The target is an HTH arsR-type domain-containing protein from Verrucomicrobiota, or possibly one domain of it.

Target sequence: MSQKQSPAALEKIARSFRALSEPTRLMLLQELKAGPMSVNELVEISGLSQANISKQLAVLRDEGFLDREQRGTAAIYSIGDPMVMELCKLMCEGMNRRAKERAIHFSI

Starting nanobody, numbered sequentially along the chain: QVQLVESGGGLVQAGGSLRLSCAASGSISNVLRRGWYRQAPGKQRELVAAIYRAGYIYYADSVKGRFTLSRDNAKNTVYLQMNSLKPEDTAVYYCNVRTRTEYWGQGTQVTVSS

Backbone model:
Amino acid sequence: MSQKQSPAALEKIARSFRALSEPTRLMLLQELKAGPMSVNELVEISGLSQANISKQLAVLRDEGFLDREQRGTAAIYSIGDPMVMELCKLMCEGMNRRAKERAIHFSI
Amino acid sequence: QVQLVESGGGLVQAGGSLRLSCAASGSISNVLRRGWYRQAPGKQRELVAAIYRAGYIYYADSVKGRFTLSRDNAKNTVYLQMNSLKPEDTAVYYCNVRTRTEYWGQGTQVTVSS
Repeated sequence: MSQKQSPAALEKIARSFRALSEPTRLMLLQELKAGPMSVNELVEISGLSQANISKQLAVLRDEGFLDREQRGTAAIYSIGDPMVMELCKLMCEGMNRRAKERAIHFSI
Repeated sequence: QVQLVESGGGLVQAGGSLRLSCAASGSISNVLRRGWYRQAPGKQRELVAAIYRAGYIYYADSVKGRFTLSRDNAKNTVYLQMNSLKPEDTAVYYCNVRTRTEYWGQGTQVTVSS
């Protein structure tokens, strides 16, 4: 059986979940699932400012979800901890299941 | 409508080599990345090698030192030289071009027998 977490540990866990609770950060994870990308490429794909994209990438990197590698003048980001993609997959599967169940209830 | 045409796949014994080609049928603007993905049966599609607009080339860890990505801009073609092939390299290989959208080839089968 797992032990109860301390308040301090719960705060650290909550911070990691908060890093995933932003649509822009979820979009970045979605793009990086397909392979590494530079900051400039993520800016171009998203249409958001470089300042915004860099900030969002830093939040994800600080939680260990992304790795950053400098290659010449380009900063290349990649998925760091593959568990983040498993977590997102699990969430999507649950949401899809609940949406299907509601459709059944309403289609009388 | 721009199409990506792959060629060079086939059957080869372990330790052998193949060279894949991907030619675009027309101009593609604002290319961010070009490269190759592969998908083995029952597995997710994975990025194998890509060249970025800034000139950086990515290789998956499983192919580093064995595969070489190159391009011929005059022919609008990207090549994947695959050396020292292993049975685990068996997959359908897809050419990919990333802009704000994505372009995909139809795929070419690579089979490496032991």

All structures and effects on binding described here are computed predictions, not measurements.

## Trial 1

Problem: The binder's CDR2 receives Y52T, A54E and Y56P. Y52 lies against target P36 and E41, hydrogen-bonding to the P36 backbone. A54 has no steady partner, and Y56 packs against target R71 and I76, hydrogen-bonding to R71. What would you expect these changes to do to binding?

Solution: They are predicted to strengthen it, and the variant becomes the current lead. T52 rests on target M37 and P56 on R71. E54 hydrogen-bonds to target S38 and N40, packs against S38, E41 and A74, and bonds through its backbone to E41. Binder R33 trades its bond to P36 for a backbone bond and salt bridge with target E31. The new bonds may outweigh having E54 near the like-charged E41, though no change can be credited separately.

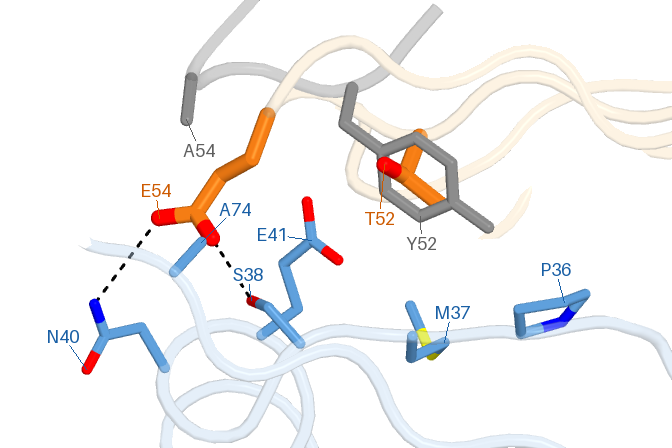
A54E and Y52T near target P36, M37, S38, N40, E41 and A74, with old side chains gray, new ones orange and target residues blue. Throughout, dashed lines are the polar contacts of just the one model drawn; the text goes by what most predictions agree on, which may be fewer bonds.

## Trial 2

Problem: L32I alters a CDR1 leucine that lies against target E41, E44 and I45. Is the variant better, worse or the same as the current lead?

Solution: It is predicted to be better and is carried forward. I32 keeps the same partners, while binder L47, P56 and Y58 gain contact with target A34, P36 and G35, respectively, and binder R33 leaves G35 and M37. Branching nearer the backbone may seat the binder more snugly.

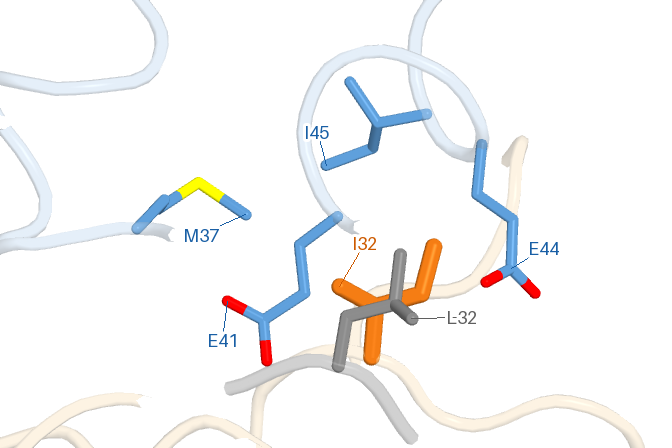
L32I beside target M37, E41, E44 and I45.

## Trial 3

Problem: R33A in CDR1 accompanies P56L in CDR2. R33 bonds to target E31 through both charge and backbone and touches A34, while P56 rests on target P36 and R71. Does the pair hurt or help?

Solution: It hurts predicted binding badly, and the lead stands. The variant cannot be placed reliably on the target. Alanine cannot form the salt bridge, a plausible cause, but leucine may contribute too.

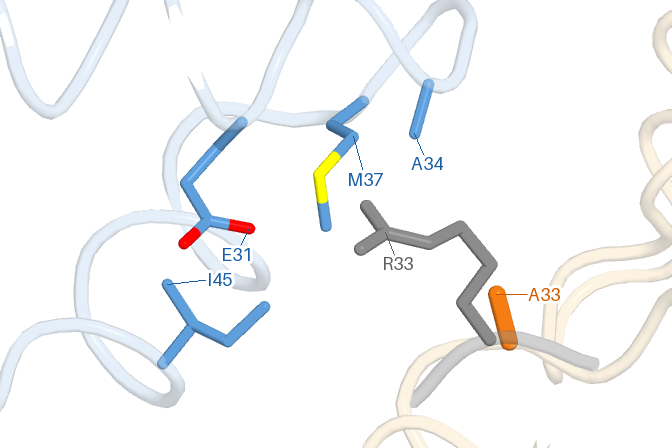
R33A, laid onto the earlier design's pose, with target E31, A34, M37 and I45.

## Trial 4

Problem: T52R and R98I come together. T52 touches target M37 and hydrogen-bonds to E41, while R98 in CDR3 forms a salt bridge with target E31 and lies against I45. Is binding preserved, improved or reduced?

Solution: Predicted binding is greatly reduced, so neither change is kept. No trustworthy binding arrangement emerges. Isoleucine gives up the charge pairing with E31, and arginine may crowd the threonine's site.

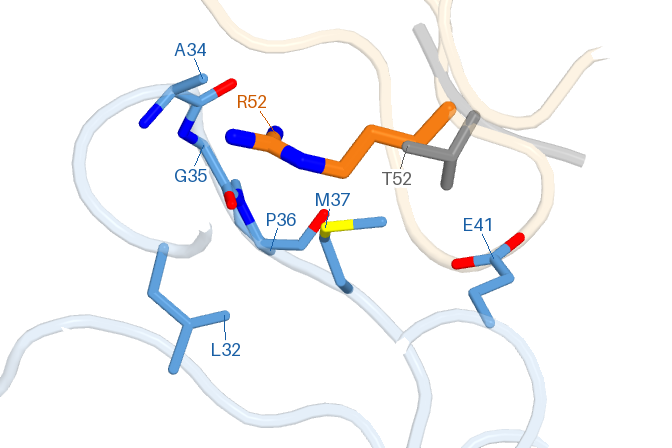
T52R, laid onto the earlier design's pose, with target L32, A34, G35, P36, M37 and E41.

## Trial 5

Problem: I28T and R34M replace two CDR1 residues with no steady target contact. What effect, if any, would you expect?

Solution: The pair is predicted to strengthen binding and joins the lead. Neither new residue holds a contact, but binder R100 in CDR3 gains a hydrogen bond to the target's E44 backbone. The effect may be indirect, through loop shape; the contacts do not show how.

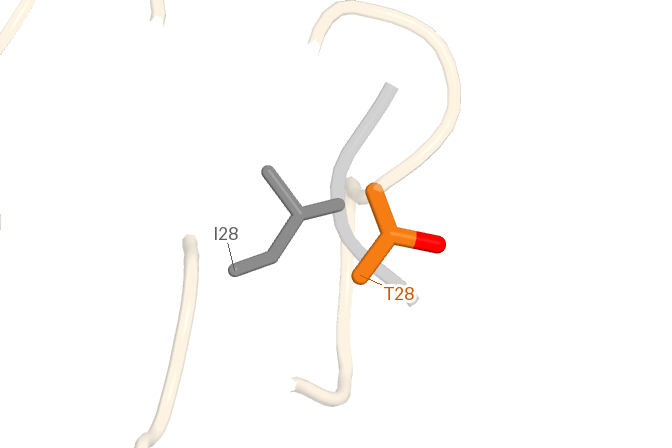
I28T, with no target residue near enough to draw.

## Trial 6

Problem: CDR2 receives E54S and P56E. E54 hydrogen-bonds to target S38, packs against S38, E41 and A74, and makes backbone bonds with E41 and R71. P56 rests on target P36 and R71. How does the variant compare with the lead?

Solution: It is predicted to be far worse and is dropped. E56 gains a salt bridge with R71, but S54 engages only E41, and binder G55 loses its backbone bond to R71. The new charge pair apparently cannot repay the loop's lost fit.

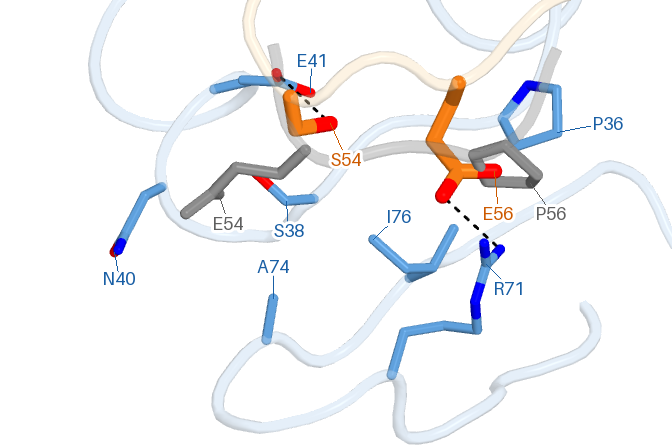
E54S and P56E among target P36, S38, N40, E41, R71, A74 and I76.

## Trial 7

Problem: A50V and P56T alter CDR2, where A50 grazes target A34 and P56 meets P36 and R71. Do they help or hurt?

Solution: They hurt predicted binding, leaving the lead unchanged. V50 still only grazes A34, and T56 hydrogen-bonds to R71. However, binder E54 loses its packing against S38 and A74 and its backbone bond to R71. Proline's rigid ring may help hold this loop in place, although valine's part is not separated.

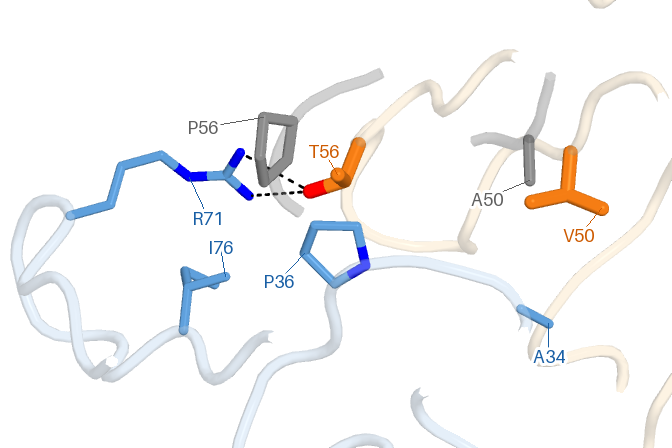
P56T and A50V near target A34, P36, R71 and I76.

## Trial 8

Problem: G55K adds a side chain to the CDR2 glycine whose backbone bonds to target R71. Is binding improved, preserved or reduced?

Solution: It is sharply reduced in the prediction, so glycine stays. K55 merely brushes target R71 and I76, the backbone bond disappears, and binder E54 loses contacts with S38, R71 and A74. The turn probably needs glycine's small size or backbone freedom, and a positive charge near R71 is unlikely to help.

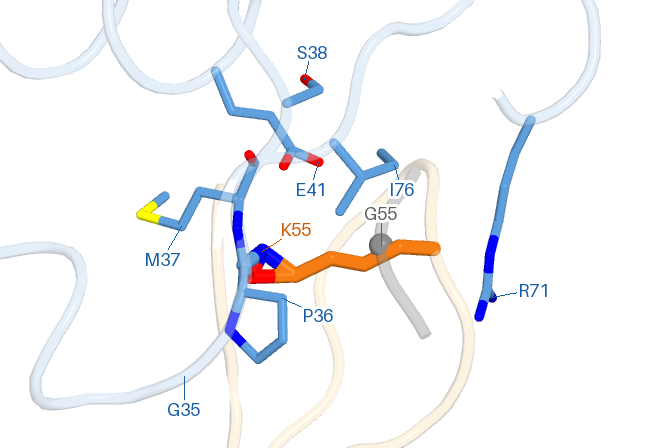
G55K with target G35, P36, M37, S38, E41, R71 and I76.

## Trial 9

Problem: R53K in CDR2 is paired with T99V in CDR3. R53 has a backbone bond to target E41 and a salt bridge with E44, while T99 only skims target I45. What would you expect for binding strength?

Solution: The prediction is much weaker binding, and both changes are discarded. K53 keeps both interactions and V99 still skims I45, so the contacts do not explain the loss.

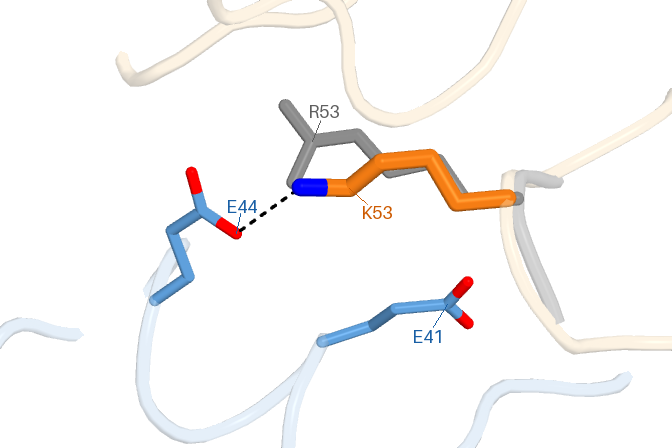
R53K facing target E41 and E44.

## Trial 10

Problem: Y58H replaces the CDR2 tyrosine lying against target G35 and P36. Is this better, worse or the same?

Solution: Predicted binding is about the same, and the lead keeps tyrosine. H58 covers the same residues, suggesting that a smaller ring suffices. Binder R100 loses its bond to the E44 backbone at little apparent cost.

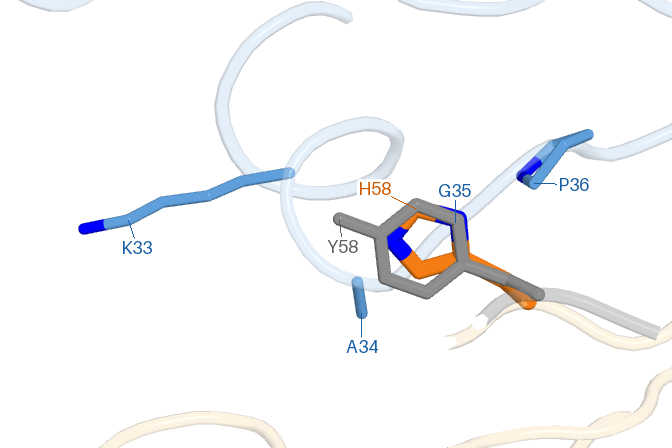
Y58H near target K33, A34, G35 and P36.

## Trial 11

Problem: T99V is made alone, swapping a hydroxyl for a methyl group on the CDR3 residue that skims target I45. Does it hurt or help?

Solution: It hurts predicted binding severely and is not kept. The marginal contact is unchanged and offers no explanation; the hydroxyl may support the binder's own loop. This change could account for the loss in trial 9, leaving the effect of R53K unresolved.

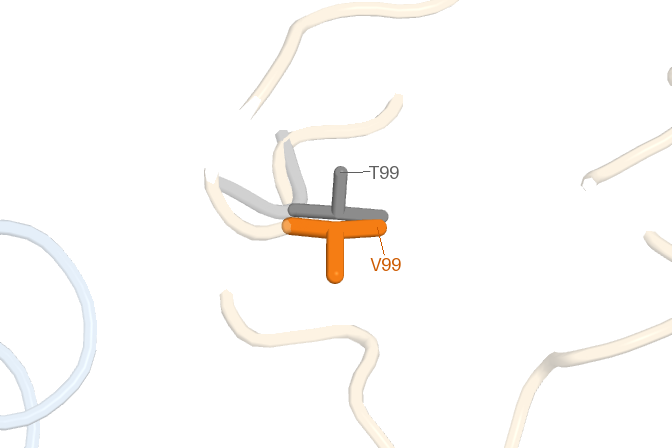
T99V, with no target residue close enough to appear.

## Trial 12

Problem: T52R and P56D put charges into CDR2, where T52 hydrogen-bonds to target E41 and P56 lies against P36 and R71. Is binding preserved, improved or reduced?

Solution: Predicted binding is heavily reduced, and the lead stands. R52 forms a salt bridge with E41 and D56 with R71, but R52 also sits near the like-charged R71. Binder R53 loses its backbone bond to E41, and E54 lets go of S38. Again, new charge pairs seem a poor trade for the loop's fit.

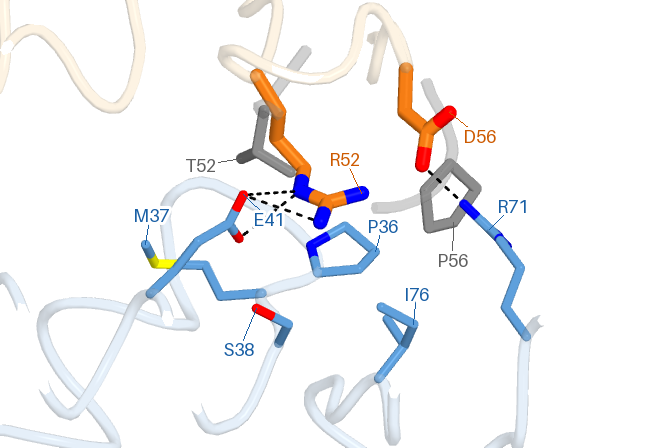
T52R and P56D with target P36, M37, S38, E41, R71 and I76.

## Trial 13

Problem: Y58W enlarges the CDR2 ring resting on target G35 and P36. What effect, if any, would you expect?

Solution: Little or none is predicted, so tyrosine remains. W58 touches the same two residues. Together with histidine, this suggests the patch accepts flat rings of varying size.

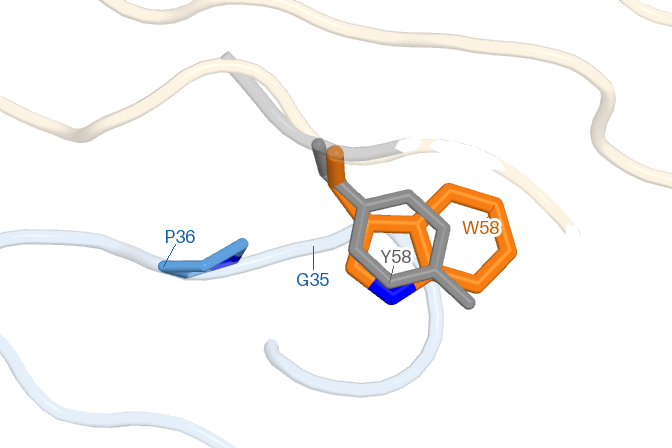
Y58W against target G35 and P36.

## Trial 14

Problem: N30K in CDR1 accompanies E54H in CDR2. N30 grazes target E44, while E54 engages target S38, E41, R71 and A74. How does the variant compare with the lead?

Solution: It is predicted to be worse and is set aside. K30 finds no steady partner. H54 hydrogen-bonds to E41 and keeps the backbone bond to R71, but exchanges S38 and A74 for target P36, M37 and I76. Binder T52 and R53 lose their bonds to E41, so the ring may displace the loop.

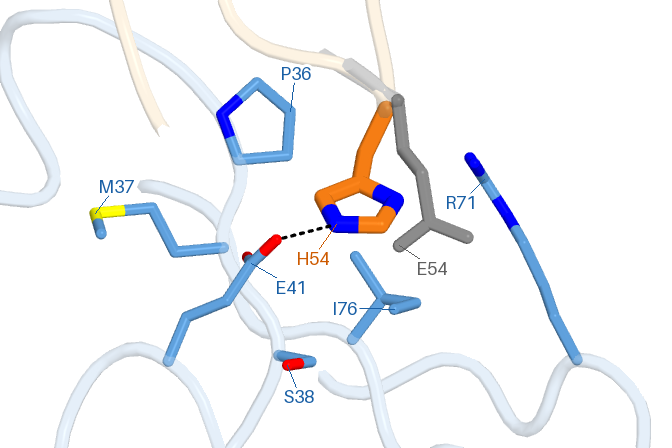
E54H, with the old binder laid onto the new pose, near target P36, M37, S38, E41, R71 and I76.

## Trial 15

Problem: I32L and P56Y restore two starting residues. I32 lies against target E41, E44 and I45, and P56 against P36 and R71. Does the pair help or hurt?

Solution: It hurts predicted binding greatly and is dropped. L32 loses E41, and Y56 trades P36 for I76. Binder R33 abandons target E31 and A34 for P36 and E41, partly recalling the starting design. Its placement seems to depend on residues elsewhere in the interface.

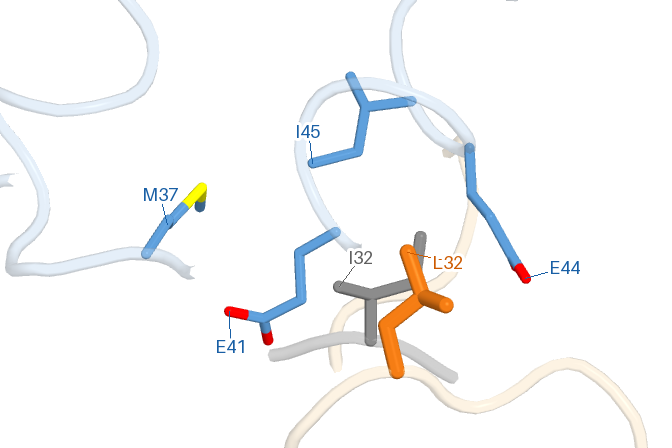
I32L alongside target M37, E41, E44 and I45.

## Trial 16

Problem: I32L comes with R100S. I32 touches target E41, E44 and I45, and R100 in CDR3 bonds to the E44 backbone. Is binding improved, preserved or reduced?

Solution: Predicted binding is reduced, and the lead is unchanged. L32 again loses E41, and S100 has no steady contact. Trial 2 suggests leucine bears some of the cost, while serine's share is unknown.

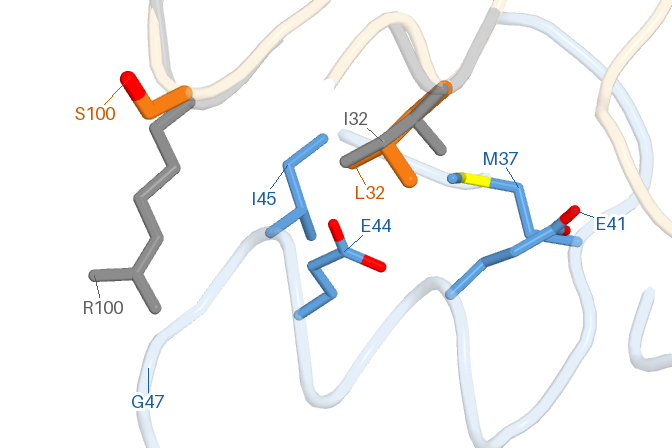
I32L and R100S near target M37, E41, E44, I45 and G47.

## Trial 17

Problem: E54K reverses the charge of the CDR2 residue engaging target S38, E41, R71 and A74, while R100N shortens the CDR3 residue bonded to the E44 backbone. What would you expect?

Solution: Much weaker binding is predicted, and neither change is kept. K54 retains only the backbone bond to E41, and N100 has no steady partner. Binder G55 loses its bond to R71, and P56 leaves P36. Glutamate's fit probably matters more than relieving its repulsion with E41, although R100N may contribute.

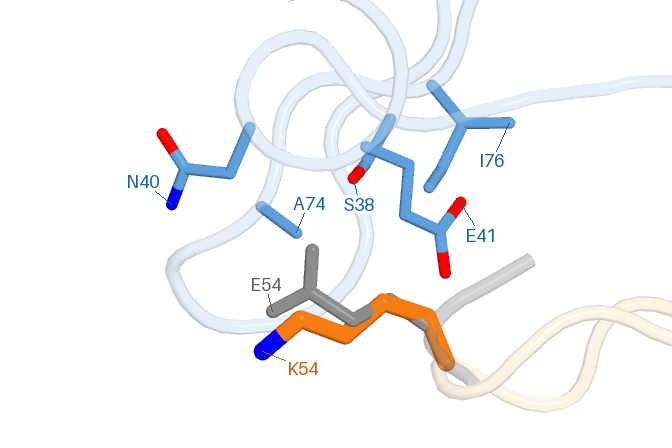
E54K with target S38, N40, E41, A74 and I76.

## What this target wants

The best design comes from trial 5 and carries I28T, L32I, R34M, Y52T, A54E and Y56P. It is predicted to bind far better than the starting nanobody, with a confidently modelled interface.

Final sequence: QVQLVESGGGLVQAGGSLRLSCAASGSTSNVIRMGWYRQAPGKQRELVAAITREGPIYYADSVKGRFTLSRDNAKNTVYLQMNSLKPEDTAVYYCNVRTRTEYWGQGTQVTVSS

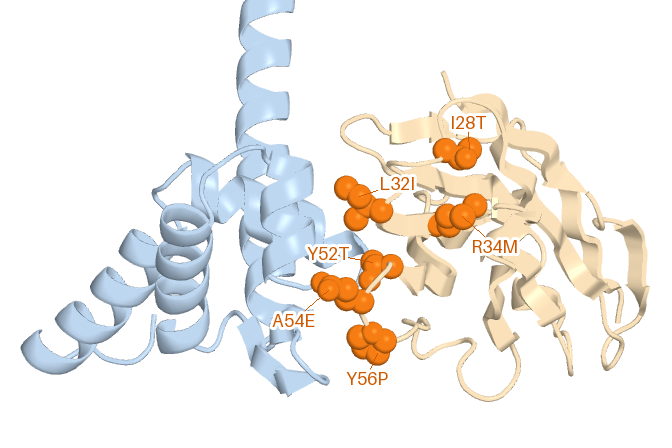
The whole final complex, with the target pale blue, the binder pale orange and side chains that differ from the start as orange spheres.

The predictions favor positive side chains facing the target's acidic helices: binder R33 and R98 at E31, and R53 at E44. They prefer isoleucine to leucine at binder position 32, against target E41, E44 and I45. Binder L47 covers target A34, and a flat ring at position 58 covers G35 and P36, with tyrosine, histidine and tryptophan about equal.

In CDR2, they favor a small polar T52 bonding to target E41, E54 reaching S38 and A74, and G55 and P56 fitting against R71. Of these, only glycine is tested alone, so the evidence mostly supports the loop as a unit.

The predictions argue against lysine at binder position 55, valine at 99, and combinations that remove the arginines at E31 or gain salt bridges by disturbing CDR2. Even binder residues with little or no target contact, such as T99 and the T28 and M34 pair, can shift predicted binding.